Fitting a nanobody to a right-handed beta helix protein

How can a binder grip a surface made largely of small and polar residues? That is the problem posed by this site on a right-handed beta helix domain-containing protein from unclassified Acidobacteriota. Its loops are rich in threonine and glycine, with larger nonpolar side chains and an arginine scattered nearby. All structures and binding changes described here are computed predictions, not measurements.

Target sequence: MQTVKAFVVGALAGTALMLSATSAHGEDISGTIVRTLMLSENTRLIGDVTCNVTGAPCIAFGAPNIALNLNGFTLTGPNDAATGCKGTSVGTETGISTNGQSNVGVRGPGVVQRFQGDGILFLGTAKGWVQGVTTTTNCMSGIRINPTSSGISVESNVSVRNGAAAAACGGI

Starting nanobody: EVQLVESGGGLVQPGRSLTLSCAASGFTVSTSYNGWYRQAPGKQRELVAAILGTVTMYADSVKGRFTISRDNAKNSIYLQMNSLRPEDTALYYCAADVFSESKYYWGQGTQVTVSS

Here is the predicted structure of the unmutated complex.
């Protein structure tokens, strides 16, 4: 019965006392995202996630000092698997954006794929990390670190079949 | 050619407001990452606010006082600065990550001075 340690997860069982110990994991997510999901606490996938977000990141960090744990699951953007990156790549449609938050990161194992922009984008982030993640078939970079980010650790990741926007969008 | 031209800086008293404008040419602001940075004398340049699609970010020191916005019709980025403090005194830069070129561009900067 220790599995009811959901209480654990729940530590949110609604009692203020347990709240002081805080939820170790924070949020669990799965299913479909249709508007940018702003992370305010540690978050993990508990199933595959499909992103149908246009013109903006699928997931963005909204607080420092938190992590997104892919937990062995896949985050998939709106690109058609059969046709790849059609039309104009859209740099704003990244899978995961650090959004200027510091001391944040993405933990694998897991896959970030088929986004019109980058799979994972570090923007203006001090102290960031990505570990154990596969990025594939994104129309721009798998993992991109913008020039104003610093202290970014990239370890044990796999980046495959990600494309430059022009090549992906029409093969010119 | 990509250009970013800031305007709207000046000398203001504490507690007052300013609006900075950044007119962009050579690329489309709605499909880029845009930000406002500032650099005070003797300090490193720091990110103040940024916009990517509909997602905005603010430095902790300006949250609740500053607002970044974008006008796609004018291809421009704005920074509304309210409740200005002497600590906001800096040279303010507009910047863009122009994804289609994989290049990062800076404007020349506009000075904001907050003093009594």
């Amino acid at each position: 019965m220790q599995t009811v340690k959901a209480f654990v997860v729940g530590a949110l069982a609604g009692t203020a006392l347990m709240l002081s110990a805080t939820s170790a994991h924070g949020e669990d997510i799965s299913g479909t995202i249709v508007r940018t999901l702003m992370l305010s606490e540690n978050t993990r996938l508990i199933g595959d996630v499909t992103c149908n977000v246009t013109g903006a990141p699928c997931i963005a960090f909204g607080a420092p000092n938190i992590a997104l744990n892919l937990n062995g699951f896949t985050l998939t953007g709106p690109n058609d698997a059969a046709t790849g990156c059609k039309g104009t790549s859209v740099g704003t449609e990244t899978g995961i954006s650090t959004n200027g938050q510091s001391n944040v990161g993405v933990r694998g194992p897991g896959v970030v794929q088929r986004f019109q922009g980058d799979g994972i984008l570090f923007l203006g982030t001090a102290k960031g990390w990505v570990q154990g993640v596969t990025t594939t078939t994104n129309c721009m970079s798998g993992i991109r670190i913008n020039p104003t980010s610093s202290g970014i650790s990239v370890e044990s990741n796999v980046s495959v079949r990600n494309g430059a926007a022009a090549a992906a969008c029409g093969g010119i | 050619e990509v250009q970013l031209v800031e305007s709207g800086g000046g000398l203001v008293q504490p507690g007052r407001s300013l609006t900075l404008s950044c007119a962009a040419s050579g690329f489309t602001v709605s499909t880029s990452y845009n930000g406002w940075y500032r650099q005070a004398p003797g300090k490193q340049r720091e990110l103040v606010a940024a916009i990517l699609g509909t997602v905005t970010m603010y430095a902790d020191s300006v949250k609740g006082r500053f607002t970044i916005s974008r006008d796609n019709a004018k291809n421009s980025i704005y920074l509304q600065m309210n409740s200005l403090r002497p600590e906001d005194t800096a040279l303010y830069y507009c910047a863009a990550d122009v994804f289609s070129e994989s290049k990062y561009y800076w404007g020349q900067g506009t000075q904001v001075t907050v003093s009594s």

Residues are numbered sequentially along each chain, not by an antibody scheme. Each design is made from, and compared with, the current lead, which at first is the starting nanobody.

1. Does F99L reduce the binder's affinity for the target? No, predicted affinity seems steady. In the binder's CDR3, Phe99 lies against target Gly91, Thr92, Met140 and Arg144. The smaller leucine keeps only Gly91, so the contacts do not explain why it is tolerated. Phenylalanine stays.

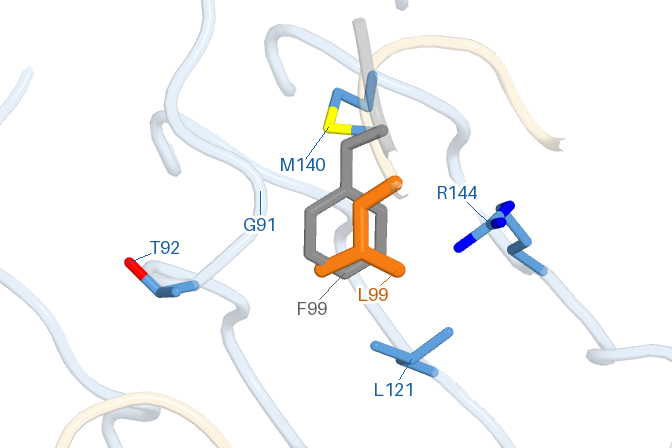
F99L near target Gly91, Thr92, Met140 and Arg144, with the old side chain gray, the new one orange and target residues blue. Dashes in these pictures mark polar contacts in a single prediction; the discussion ignores those that don't recur across predictions.

2. Does the G53R variant bind less well than the current lead? Yes, it is predicted to bind far less well. Gly53 in CDR2 grazes target Gly55, Ala56 and Thr92, and with arginine the binder cannot be placed reliably. There is probably too little room for a long, charged side chain, and the mutation is dropped.

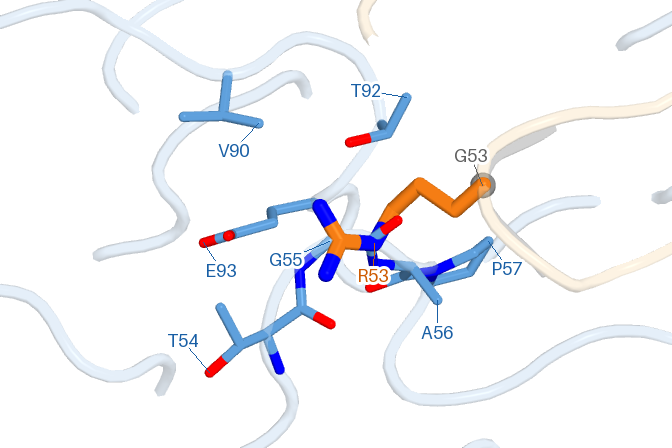
G53R overlaid on the starting pose, near target Gly55, Ala56 and Thr92.

3. Is S102E favourable or unfavourable for binding? Neither; it looks neutral in the prediction. Ser102 in CDR3 only brushes target Arg144. Glutamate could in principle pair with that arginine, but it makes no lasting contact and is not kept.

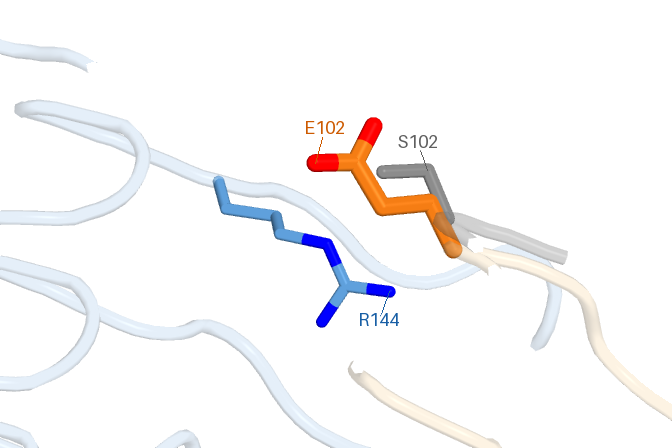
S102E near target Arg144.

4. How does M57F affect recognition of the target? Predicted recognition improves. Met57 in CDR2 rests on target Asn99 and Gly100. Phenylalanine keeps both and reaches target Gln101, while the backbone of binder Thr56 gains a hydrogen bond to target Asn99. The flat, rigid ring may seat this loop better than a flexible chain does. This design becomes the current lead.

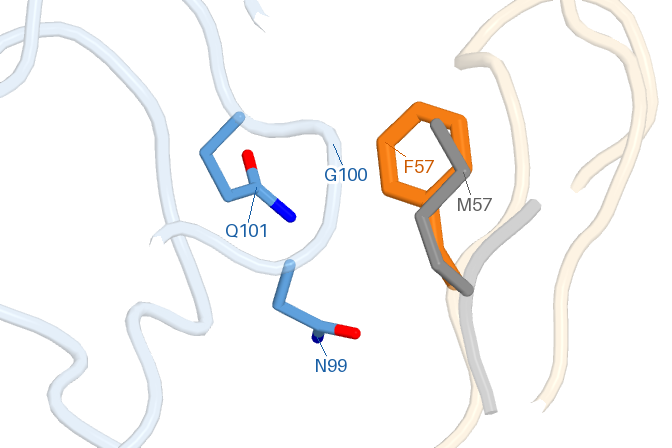
M57F beside target Asn99, Gly100 and Gln101.

5. Is the Y33L/F57R variant going to bind worse? Yes, far worse by prediction. In the lead, Tyr33 of CDR1 meets target Leu123, and binder Phe57 covers target Asn99 to Gln101. With both rings replaced, no dependable binding arrangement emerges. The blame cannot be divided between the mutations, and neither is kept.

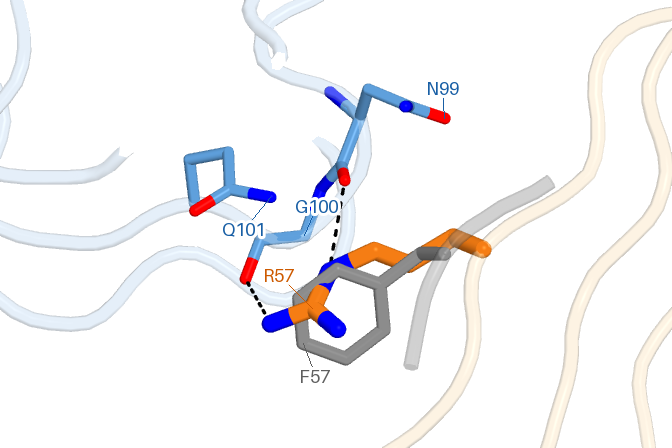
F57R, one mutation of the pair, with target Asn99, Gly100 and Gln101.

6. Does T31S reduce how well the binder holds on? No, the modelled hold is about the same. Thr31 in CDR1 skims target Thr92, whereas serine settles against target Ser89 and hydrogen bonds to its backbone. That bond may do little more than replace one to water. The lead is unchanged.

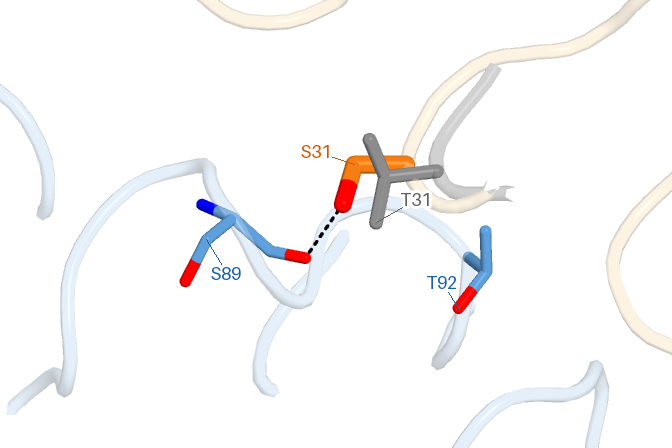
T31S with target Ser89 and Thr92.

7. Does D97P reduce affinity? Yes, predicted affinity falls sharply. Asp97 in CDR3 forms a salt bridge with target Arg144, and the proline variant has no reliable docked position. Proline removes the charge and also constrains the backbone, so either effect could be responsible. Aspartate stays.

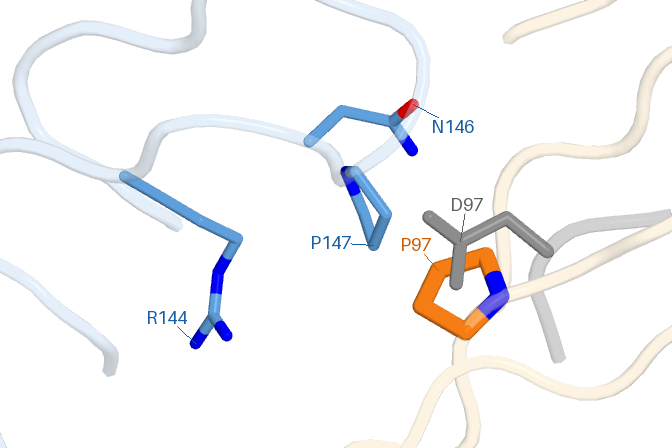
D97P near target Arg144, Asn146 and Pro147.

8. Does the T31S/Y33M variant bind less well than the current lead? No, it is predicted to bind better. Binder Met33 reaches target Leu121 as well as the Leu123 that tyrosine met, and position 31 shifts its light touch from target Thr92 to Ser89. Meanwhile, binder Phe57 loses target Gln101, and binder Tyr104 loses target Thr148. Since T31S alone is neutral, the gain probably needs methionine, whose flexible nonpolar chain suits the leucines, though serine may cooperate. Both mutations are carried forward.

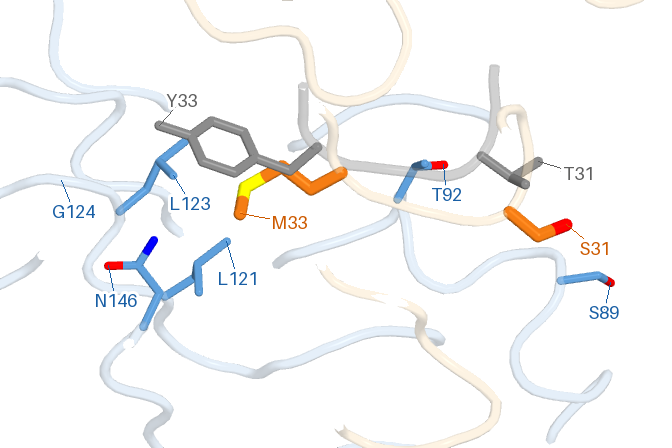
T31S/Y33M with target Ser89, Thr92, Leu121 and Leu123.

9. Is F99L favourable or unfavourable in this lead? Strongly unfavourable, according to the prediction. Binder Phe99 now spans target Thr88, Gly91, Thr92 and Met140, and leucine loses both threonines. The same mutation is neutral in design 1, which suggests that the intervening changes make the interface more dependent on the ring. Phenylalanine is retained.

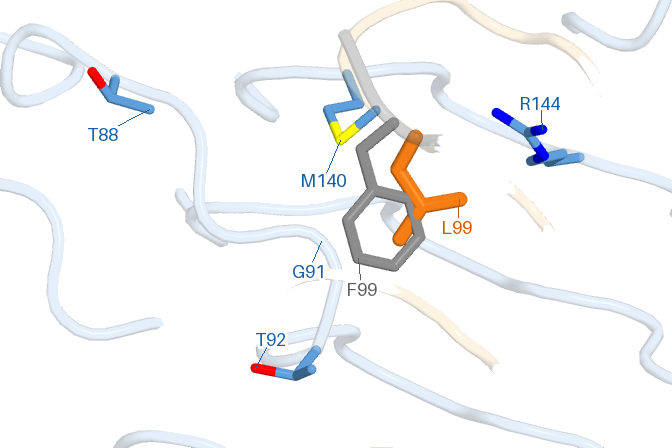
F99L among target Thr88, Gly91, Thr92 and Met140.

10. What does F57Y do to recognition? Predicted recognition suffers. Both rings lie on target Asn99 and Gly100, so the contacts do not explain the loss. The added hydroxyl may be awkward to accommodate, and the mutation is dropped.

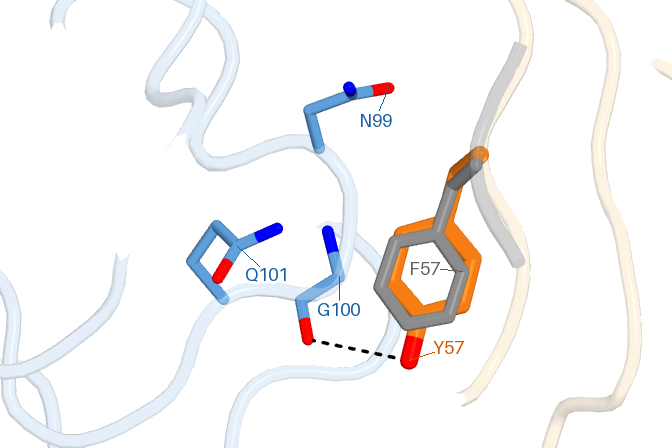
F57Y beside target Asn99, Gly100 and Gln101.

11. Is the Y104S variant going to bind worse? Yes, it is expected to. Tyr104 in CDR3 leans on target Pro147, which serine scarcely reaches, and the salt bridge from binder Asp97 to target Arg144 disappears. Aromatic rings stack well on proline, and this one may also help position CDR3. The lead stands.

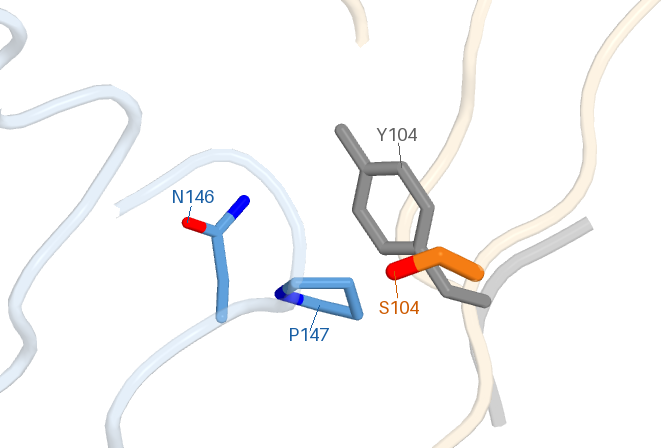
Y104S near target Asn146 and Pro147.

12. Does S100R loosen the binder's hold? No, the computed hold is essentially unaffected. Ser100 in CDR3 has only a glancing contact with target Thr88, and arginine finds no steady partner, perhaps because it points into solvent. It is not adopted.

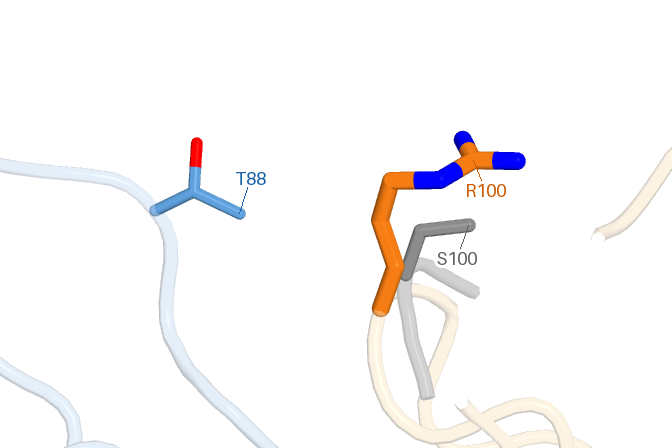
S100R near target Thr88.

13. Does S31K reduce affinity? No, predicted affinity seems steady. Binder Ser31 lightly touches target Ser89, and lysine is just as loosely associated with target Thr88. Tolerance of threonine, serine and lysine suggests a roomy position at the rim. Serine stays.

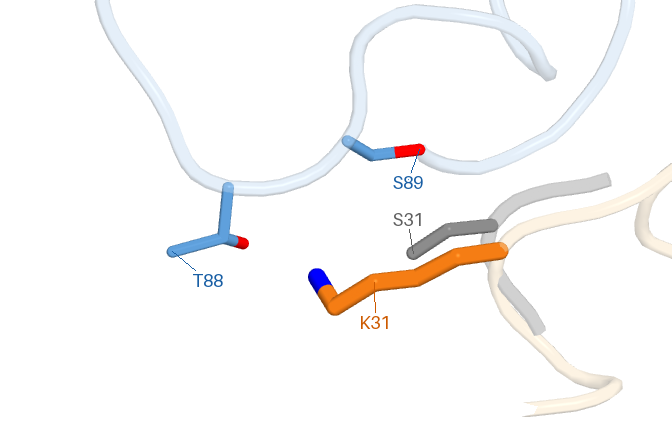
S31K with target Thr88 and Ser89.

14. Does the V55A/F57Y variant bind less well than the current lead? Yes, far less well in the prediction. The lead's Val55, in CDR2, nestles against target Thr36, Met38 and Pro57, while its Phe57 covers target Asn99 and Gly100. The variant cannot be docked with confidence. F57Y alone costs less, so shrinking valine probably adds harm by uncovering a nonpolar patch. Neither mutation is kept.

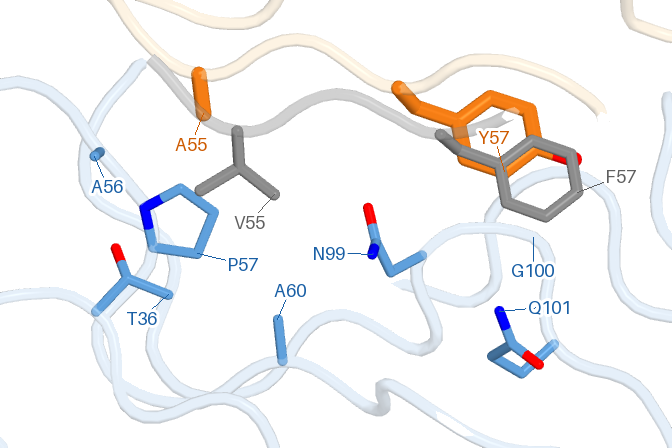
V55A/F57Y with target Thr36, Pro57, Asn99 and Gly100.

15. Is F57W favourable or unfavourable for binding? It is predicted to be very unfavourable. Tryptophan keeps phenylalanine's contacts with target Asn99 and Gly100 and adds a hydrogen bond to the latter's backbone. Elsewhere, however, target Thr148 loses its hydrogen bond from binder Tyr37 and its contact with binder Trp106, both framework residues. The bulkier ring may tilt the whole binder, so phenylalanine remains.

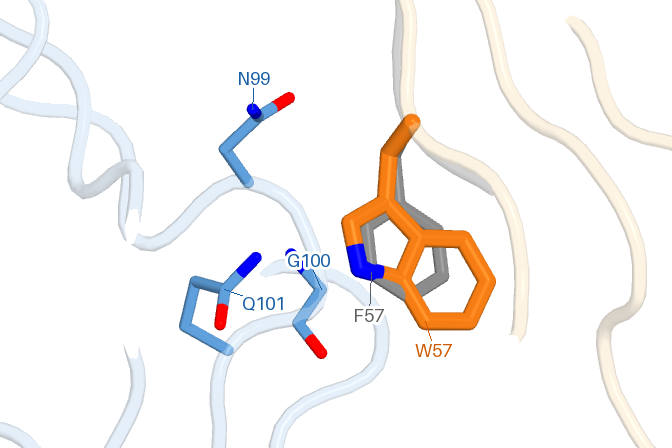
F57W beside target Asn99, Gly100 and Gln101.

16. How does S102A/Y104Q affect recognition? Modelled recognition suffers. In this lead, binder Ser102 hydrogen bonds to the backbone of target Ala168, which alanine merely rests against. Binder Gln104 keeps tyrosine's contact with target Pro147, but binder Asp97 trades its salt bridge with target Arg144 for a hydrogen bond to target Asn146. Either mutation could contribute, and both are dropped.

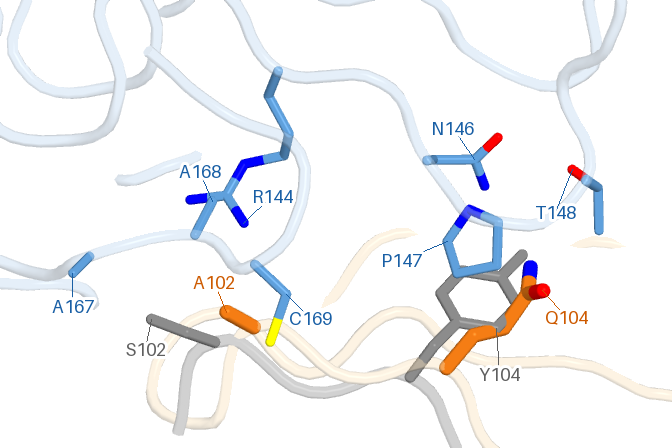
S102A/Y104Q with target Arg144, Asn146, Pro147 and Ala168.

17. Is the F99T variant going to bind worse? Yes, predicted binding weakens. Threonine keeps target Gly91 and Met140 but loses the ring's contacts with target Thr88 and Thr92. Binder Tyr37 switches its hydrogen bond from target Thr148 to Asn146, and binder Asp97 comes close to target Asp118, where like charges may repel. The lead is unchanged.

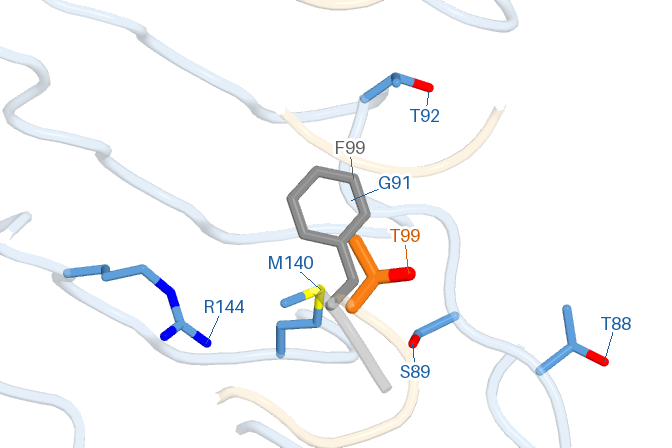
F99T among target Thr88, Gly91, Thr92 and Met140.

18. Does Y104F reduce how well the binder holds on? No, the predicted hold becomes firmer. Phenylalanine keeps tyrosine's contact with target Pro147 and adds target Thr148, while binder Ser31 closes onto target Ser89. Removing the hydroxyl may let the ring sit more snugly. This design becomes the current lead.

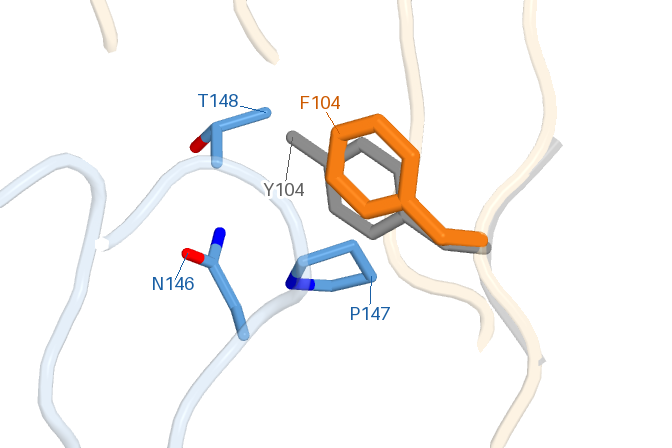
Y104F near target Asn146, Pro147 and Thr148.

The best design overall carries T31S/Y33M/M57F/Y104F. It is predicted to bind far better than the starting nanobody, through a confidently modelled interface.

Final sequence: EVQLVESGGGLVQPGRSLTLSCAASGFTVSSSMNGWYRQAPGKQRELVAAILGTVTFYADSVKGRFTISRDNAKNSIYLQMNSLRPEDTALYYCAADVFSESKFYWGQGTQVTVSS

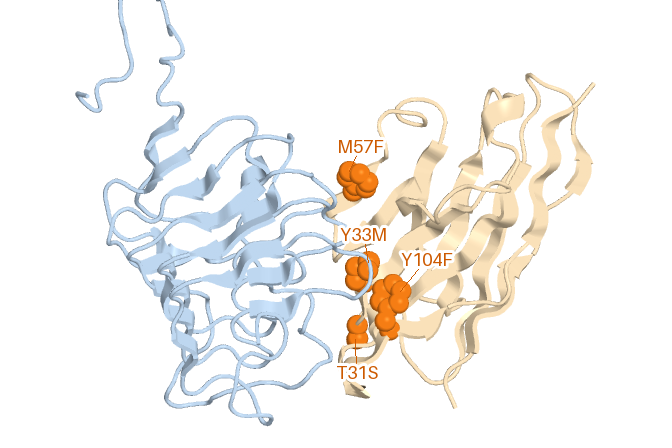
The whole final complex, with the target pale blue, the binder pale orange and side chains that differ from the start as orange spheres.

What does this target want from a binder? The predictions favour nonpolar rings laid against its loops: binder Phe57 on target Asn99 to Gln101, binder Phe99 on target Thr88, Gly91, Thr92 and Met140, and binder Phe104 on target Pro147 and Thr148. They also favour a flexible nonpolar Met33 against target Leu123, a branched Val55 against target Met38 and Pro57, and an acidic Asp97 paired with target Arg144. Binder Tyr37, Leu52, Thr56 and Trp106 make further contacts, though their replacement is untested.

The predictions argue against arginine at binder position 53, proline at 97, a hydroxyl or larger ring at 57, and smaller side chains at 104, probably 55 and, in the improved interface, 99. Charges added at binder positions 31, 100 and 102 bring no predicted gain. Here, close fit appears to count for more than an extra hydrogen bond.